The surface our binder covers is a mixed one: a stretch of helix, the edge of a strand and several loops, with greasy side chains lying among charged ones and exposed backbone. It belongs to a DUF3846 domain-containing protein from Bacillota, and the binder is a nanobody. Every structure and outcome here comes from prediction rather than measurement, so real binding may differ.

Here is the target: MRVLMLEPGQDARMEKIPSDPAQLERILGGPAEITAPFESGILLVMLRDQRGQRPNRLIGSRKVYGRCLLSGVSLHGLDDLPAALLERYRVRMDRCRLE

And here is our starting nanobody: QVQLQESGGGLVQAGGSLRLSCAASGTVGRIILMGWYRQAPGKERELVAGIVLNRGKDYADSVKGRFTISRDNAKNTVYLQMNSLKPEDTAVYYCAVLVSRGFYLSSLEGYWGQGTQVTVSS

A model of the two together, with the target as the first chain:
Amino acid sequence: MRVLMLEPGQDARMEKIPSDPAQLERILGGPAEITAPFESGILLVMLRDQRGQRPNRLIGSRKVYGRCLLSGVSLHGLDDLPAALLERYRVRMDRCRLE
Amino acid sequence: QVQLQESGGGLVQAGGSLRLSCAASGTVGRIILMGWYRQAPGKERELVAGIVLNRGKDYADSVKGRFTISRDNAKNTVYLQMNSLKPEDTAVYYCAVLVSRGFYLSSLEGYWGQGTQVTVSS
Repeated sequence: MRVLMLEPGQDARMEKIPSDPAQLERILGGPAEITAPFESGILLVMLRDQRGQRPNRLIGSRKVYGRCLLSGVSLHGLDDLPAALLERYRVRMDRCRLE
Repeated sequence: QVQLQESGGGLVQAGGSLRLSCAASGTVGRIILMGWYRQAPGKERELVAGIVLNRGKDYADSVKGRFTISRDNAKNTVYLQMNSLKPEDTAVYYCAVLVSRGFYLSSLEGYWGQGTQVTVSS
């Protein structure tokens, strides 16, 4: 599954990760929450409990803490971030770093 | 379980309009994605339009400016307004929904409607 991985203190990176929900939550470090902060169908997937995590990004008016990612969505669940949107969102996410 | 009730398909002349409706019922839960796919004979099913969490809208390039997706949250119903119809829009149109059932990402479940035929004559 193609995603934009967002780490505190780092620029966004395109990564191919397992689509398995349990492995994805292990990669994030805990149970995940799905939000749609954009006008497109791109999802922000972030930790439900962000206490004790490093500041990551300011997305809209929300400060996001800890590891998170951007993905697409389909009837199969979380899915590939559309290739046509990858560069646009990579640049946007690099511009909203908190560290 | 989720049931999807589709309506609004039919035969229309090129340049005409149709409005598709799809109502979701049953144990719907939290709707993550609701929208429309289509499949023409001999082709793969493709996304036409979708709404993600009542905010994000995606359209296929071939329908931008002609089709409009909207949603009535109180009725769990999605609408597809199809204007300026062309013969290449001829397909079976499927309502589709992705729902969340619980706390973990493993609770995401997808459902399809039975499909409704749209035929655009020249």

Residues are numbered sequentially along each chain, without an antibody numbering scheme. Each round makes replacements in the best binder so far, which we call the template, and is judged against it.

We begin with L33F/N54D/F103Y/L105V. So changed, the binder is predicted to bind the target more readily, and it becomes the template. In CDR3, the smaller V105 gives up the target's L24 and E25 but pairs backbone to backbone with A32, while the binder's Y103 leaves target R48 to pair with I34. Latching onto this strand edge may be the advantage, though the four replacements share the credit. In CDR1, F33 adds target V73 to its contact with S74. The binder's D54 makes no steady contact.

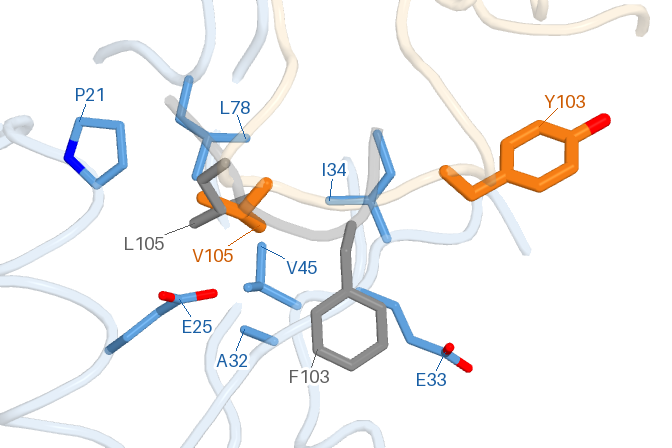
L105V and F103Y near target P21, A32, E33 and I34, with old side chains gray, new ones orange and target residues blue. The close-ups each come from a single predicted structure, whose polar contacts are dashed; only those that persist from model to model count as bonds in the text.

Next comes R55G/G56S, in CDR2. What this variant does to predicted binding is reduce it sharply. In the template, R55 rests against target P37, and G56 grazes the target loop from F38 to G41. The variant finds no convincing placement, so we cannot see which change is at fault.

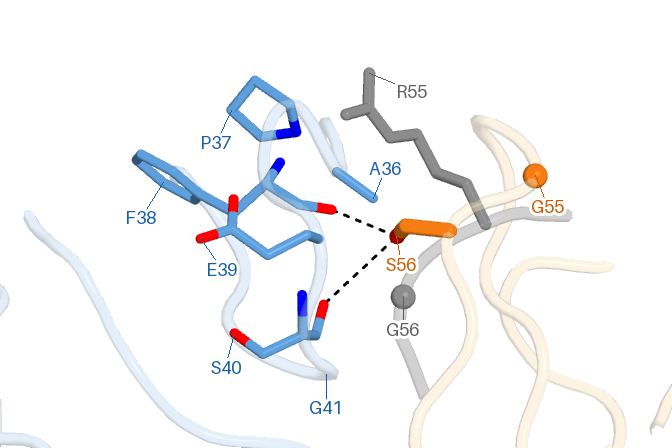
G56S and R55G beside the target loop from A36 to G41.

Now take R55G/K57L/D58L/Y103L. This variant loses a great deal of predicted affinity. The binder's L57 keeps the backbone bond to target E39, but L58 cannot supply the aspartate's hydrogen bond to target G41, and G55 hardly reaches the target. The binder's L103 lies against target R48 and no longer pairs with I34. Losing those two polar anchors plausibly contributes.

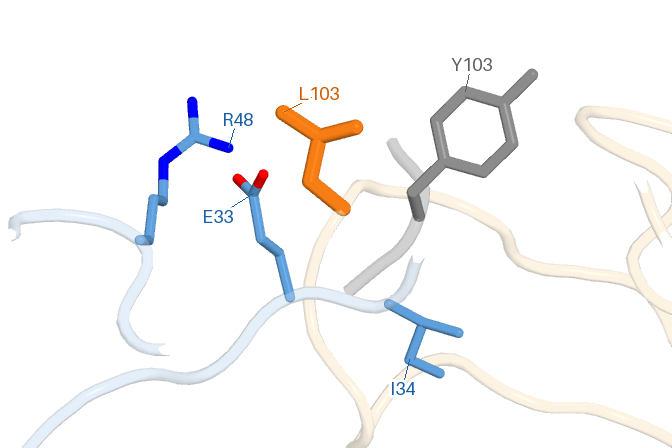
Y103L with target E33, I34 and R48.

The binder with I32Y/L98F/V105I is expected to underperform the template badly. The original side chains touch target I34, G77 and the patch around P21 and L78, respectively. All three replacements add bulk, so crowding is possible, but the model offers no reliable pose to check.

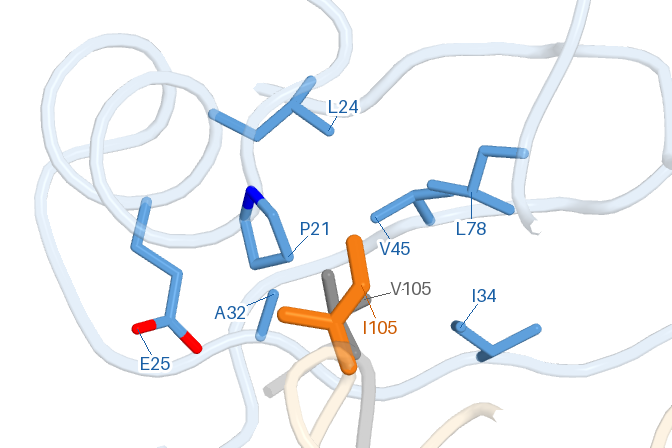
V105I among target P21, L24, A32, I34 and L78.

Given F33L/R55G/D58K/Y104R, the binder is predicted to bind about as before, and the template stays. Its L33 touches target V73 and S74, just as phenylalanine did. Its G55 has no steady contact, and its R104 puts a positive charge near the target's own R48. Meanwhile, the binder's K58 finds the backbone of target V73, and that hydrogen bond may offset the costs.

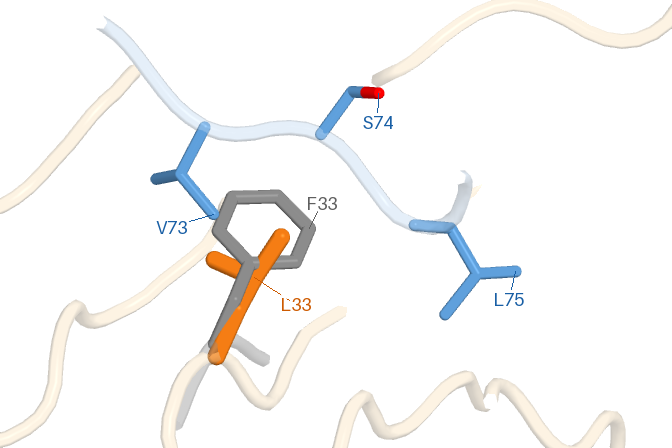
F33L beside target V73, S74 and L75.

Now G56S/S106K/G110S. Its computed effect on binding is to improve it, and we carry all three forward. Each position previously only skimmed the target. In CDR2, S56 now sits against target S40 and hydrogen-bonds to the backbone of G41. In CDR3, K106 forms a salt bridge with E25 on the target helix, and S110 meets target L75. Since G56S also appeared in round two, that serine is evidently acceptable in the right company.

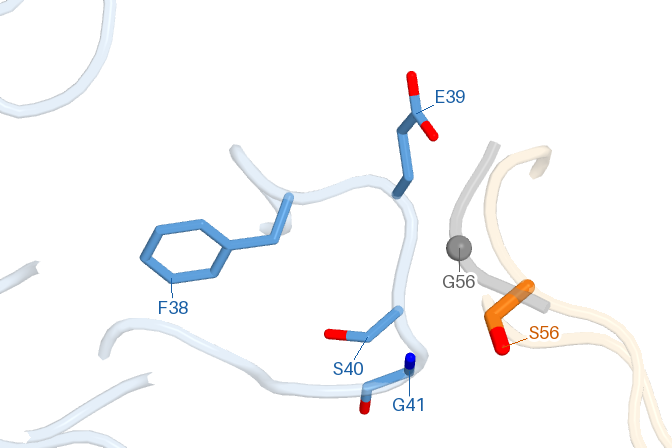
G56S with target F38, E39, S40 and G41.

The A96Y/L98E/G102S variant suffers a large loss of predicted affinity. In the template's CDR3, A96 touches target L75, L98 touches G77, and the backbone of G102 bonds to R48. No dependable complex emerges. Putting a charged glutamate beside the greasy L75 region of the target is one plausible problem.

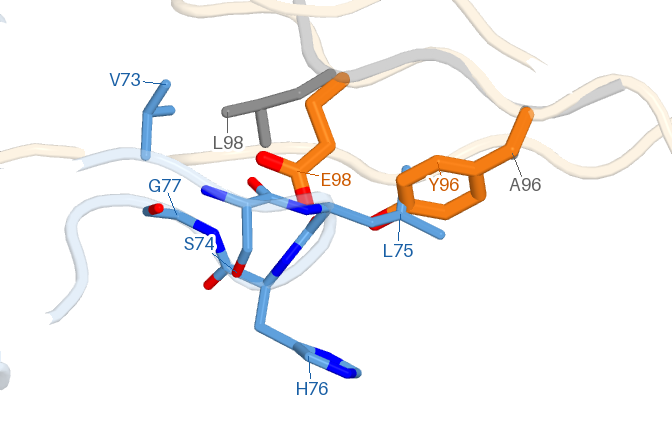
L98E and A96Y, overlaid on the template's pose, with target V73 through G77.

The binder with R55G/Y103L/V105L falls far short of the template in the model. On this template, R55 bonds to the backbone of target A36, while Y103 and V105 hold the strand edge. Again the pose is unresolved. Leucine at 105 was present in our starting binder, so it seems unlikely to explain that by itself.

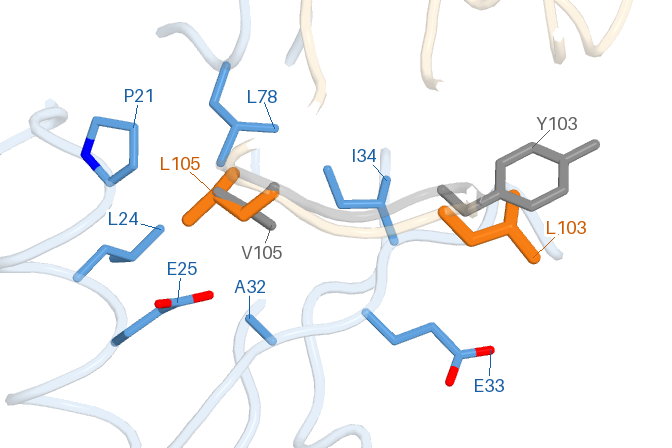
V105L and Y103L near target P21, A32, E33, I34 and L78.

With L53M/D58R in CDR2, the binder is predicted to bind more readily, and this becomes the template. Its M53 covers target A36, as leucine did. The clearer change is at binder position 58, where aspartate had no steady partner in the outgoing template and arginine reaches the backbone of target V73. Lysine did the same in round five, suggesting that a long hydrogen-bond donor suits this spot. The binder's L98 also picks up target L75.

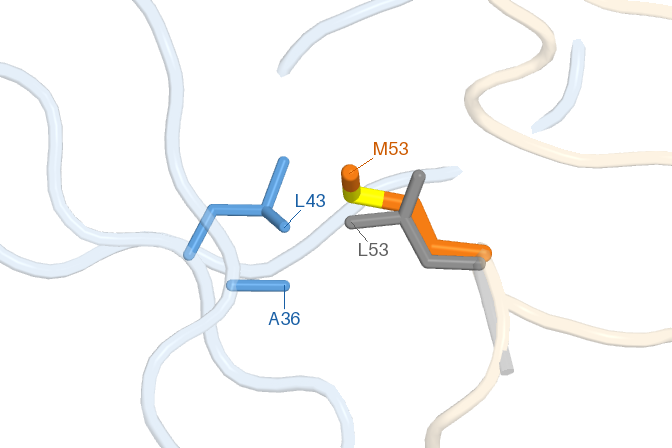
L53M with target A36 and L43.

What R55F/S110I does to expected binding is reduce it greatly. The binder's R55 had bonded to the backbone of target A36 and lain along F38 and E39. Phenylalanine merely touches A36, having no side-chain donor. The binder's I110 still meets target L75, but its F33 and A96 lose that contact, so either replacement could be responsible.

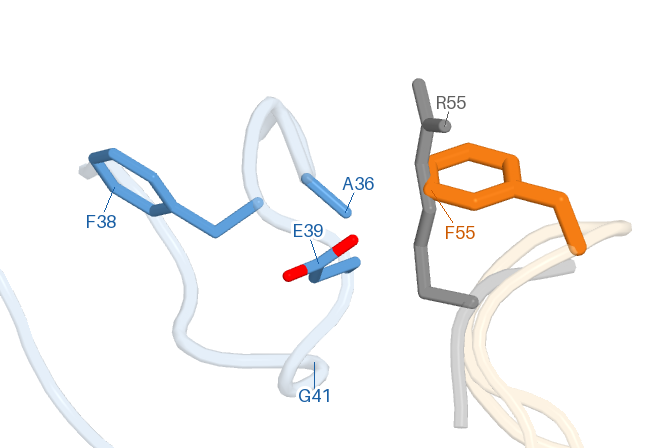
R55F with target A36, F38, E39 and G41.

The R55F/V105D variant also loses much of its predicted affinity. The binder shifts on the target: F55 moves to target S40, and D105 only brushes T35. Hydrogen bonds to target V73, I34 and R48 disappear. Valine had nestled among target P21, I34 and L78, where burying a negative charge would probably be costly.

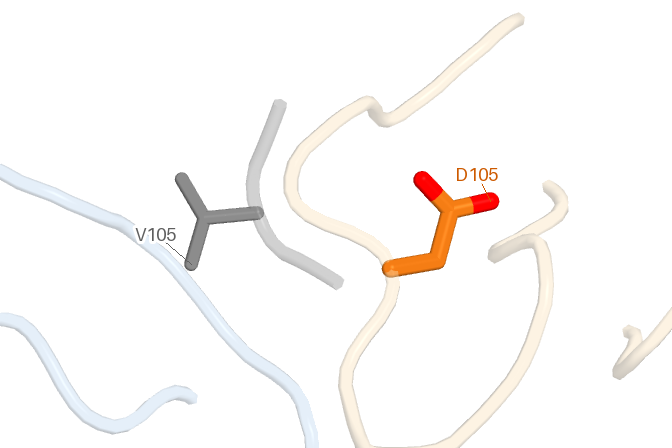
V105D, with the template overlaid on the variant's pose and no target residues drawn.

The binder with F33L/V52T/S56G/Y104R is predicted to underperform the template. Its L33 keeps target L75, but the more polar T52 loses V73, and G56 gives up the bond to S40. The binder's R104 gains a salt bridge with target E25, yet trades tyrosine's hydrogen bond to R48 for a like-charge encounter. The new bridge apparently cannot cover the combined losses.

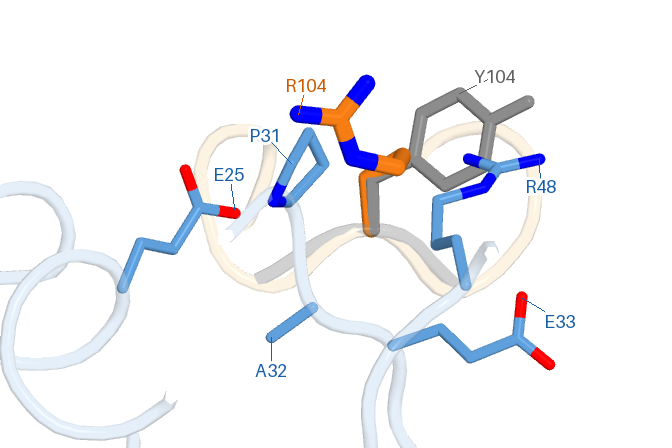
Y104R with target E25, P31 and R48.

Carrying F33L/R55L/L98F, the binder is expected to bind far less readily. Its L33 still reaches target L75, but L55 scarcely contacts A36 and loses arginine's hydrogen bond. The binder's F98 swaps target L75 for V73, and its V105 slips off L78. Since F33L appeared in an even result earlier, suspicion falls more on the other two.

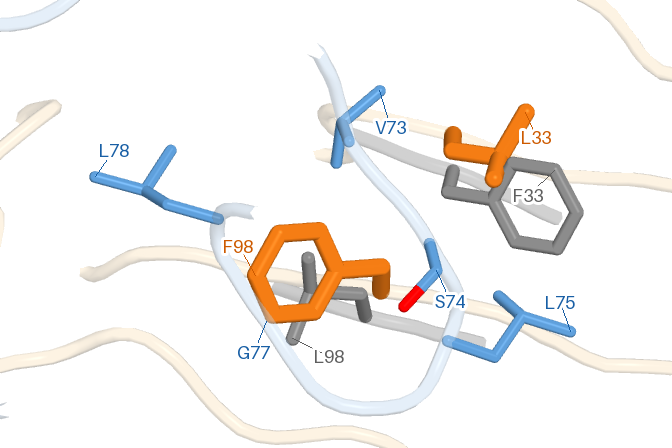
L98F and F33L near target V73, S74, L75 and G77.

What R55K/S56G/Y103F does to predicted binding is essentially nothing, so we keep the template. The binder's K55 gives up target A36 but forms a salt bridge with E39, and its G56 pairs with the backbone of that same glutamate. Its F103 preserves the backbone bond to target I34, which needs no tyrosine hydroxyl. These look like fair exchanges.

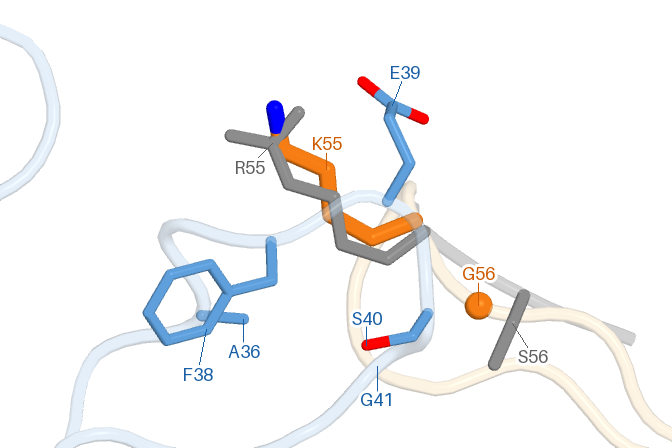
R55K and S56G with target A36, E39, S40 and G41.

The R55Q/V97M/Y104F/K106Y variant loses affinity heavily in the prediction. The binder's neutral Q55 only grazes target F38 and E39. Its F104, lacking the hydroxyl, loses target R48, and its Y106 touches E25 without a salt bridge. Its M97 stays as marginal as valine was. The binder's V105 also loses its pairing with target A32, so several anchors go together.

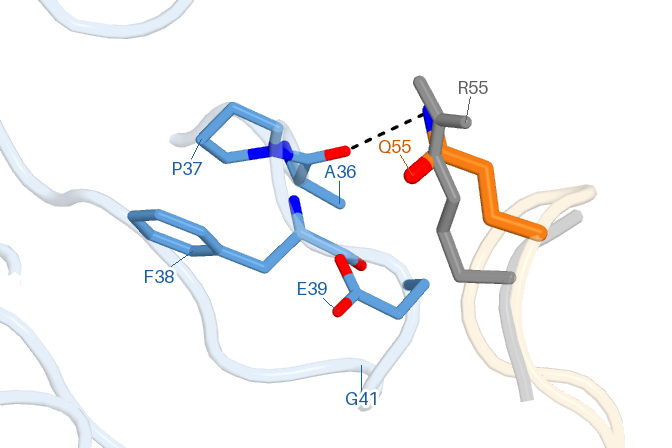
R55Q beside the target's A36, F38 and E39.

The binder with S56N/A96Y falls below the template in predicted binding. Yet both residues make hydrogen bonds: N56 to the target backbone at F38 and E39, and Y96 at S74 and L75. However, the binder's F33, L98 and S110 all lose target L75. Perhaps the large tyrosine displaces the side chains that enclosed that leucine.

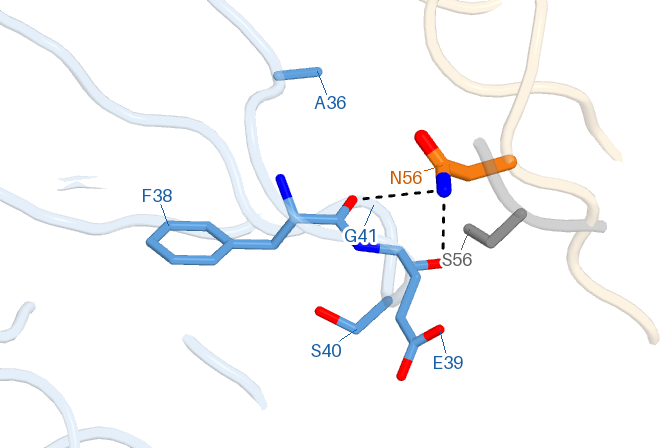
S56N with target F38, E39, S40 and G41.

Bearing R55Y/R58W/K106I/L108V, the binder is predicted to bind much less readily. Its pose changes. The binder's Y55 bonds to target T35 instead of A36, and its W58 has no steady partner. Its I106 abandons the salt bridge for the greasy patch around target I34 and L78, which the shortened V108 leaves for G77. Removing three positive side chains may leave too little to fix the orientation.

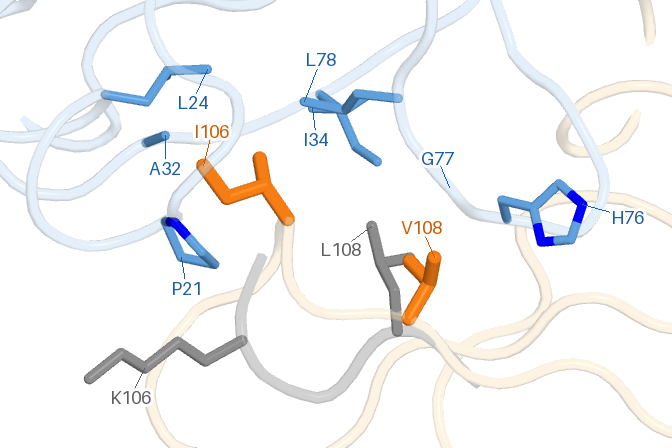
K106I and L108V near target P21, L24, I34, G77 and L78, with the template overlaid on the variant's pose.

Now R55G/A96S/Y103S/V105M. Its modelled effect on binding is to reduce it. The binder's S103 and M105 both keep their strand pairing, methionine reaches further to target L24 and E25, and S96 still touches L75. But the binder's G55 loses steady contact, its S56 loses the bond to target S40, and its L98 and S110 leave L75. An intact strand edge is apparently not enough.

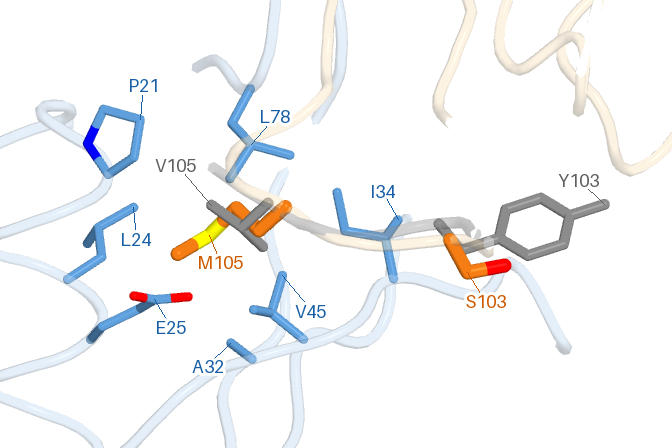
V105M and Y103S near target P21, L24, E25, A32 and I34.

Our best design is therefore the template from round nine, carrying L33F/L53M/N54D/G56S/D58R/F103Y/L105V/S106K/G110S. It is predicted to bind far better than the start, with a confidently modelled interface.

Here is its sequence: QVQLQESGGGLVQAGGSLRLSCAASGTVGRIIFMGWYRQAPGKERELVAGIVMDRSKRYADSVKGRFTISRDNAKNTVYLQMNSLKPEDTAVYYCAVLVSRGYYVKSLESYWGQGTQVTVSS

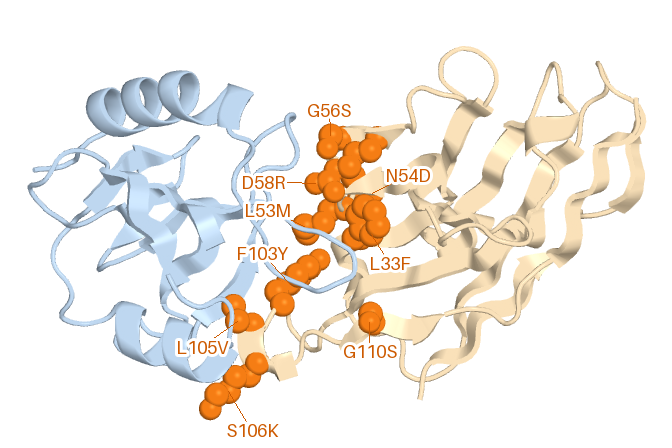
The whole final complex, with the target pale blue, the binder pale orange and side chains that differ from the start as orange spheres.

So what does this target want? Replacements always came in groups, so these preferences are inferences. The predictions favor a CDR3 that pairs with the target's strand at A32 and I34, using an aromatic residue at binder position 103 and a compact valine at 105, with L108 helping to cover target I34 and L78. Alongside, they favor the binder's Y104 for target R48 and K106 for target E25.

In CDR2, they favor arginine or lysine at 55 near target E39, serine or glycine at 56, a long positive donor at 58 for the backbone of target V73, and hydrophobic residues at 52 and 53. Target L75 is best enclosed by the binder's F33, Y37, A96, L98, S110 and W112, with 96 and 110 kept small.

What the predictions discourage is acid at binder positions 98 or 105, extra bulk around target L75, and greasy substitutes for the charged side chains at binder positions 55, 58 and 106.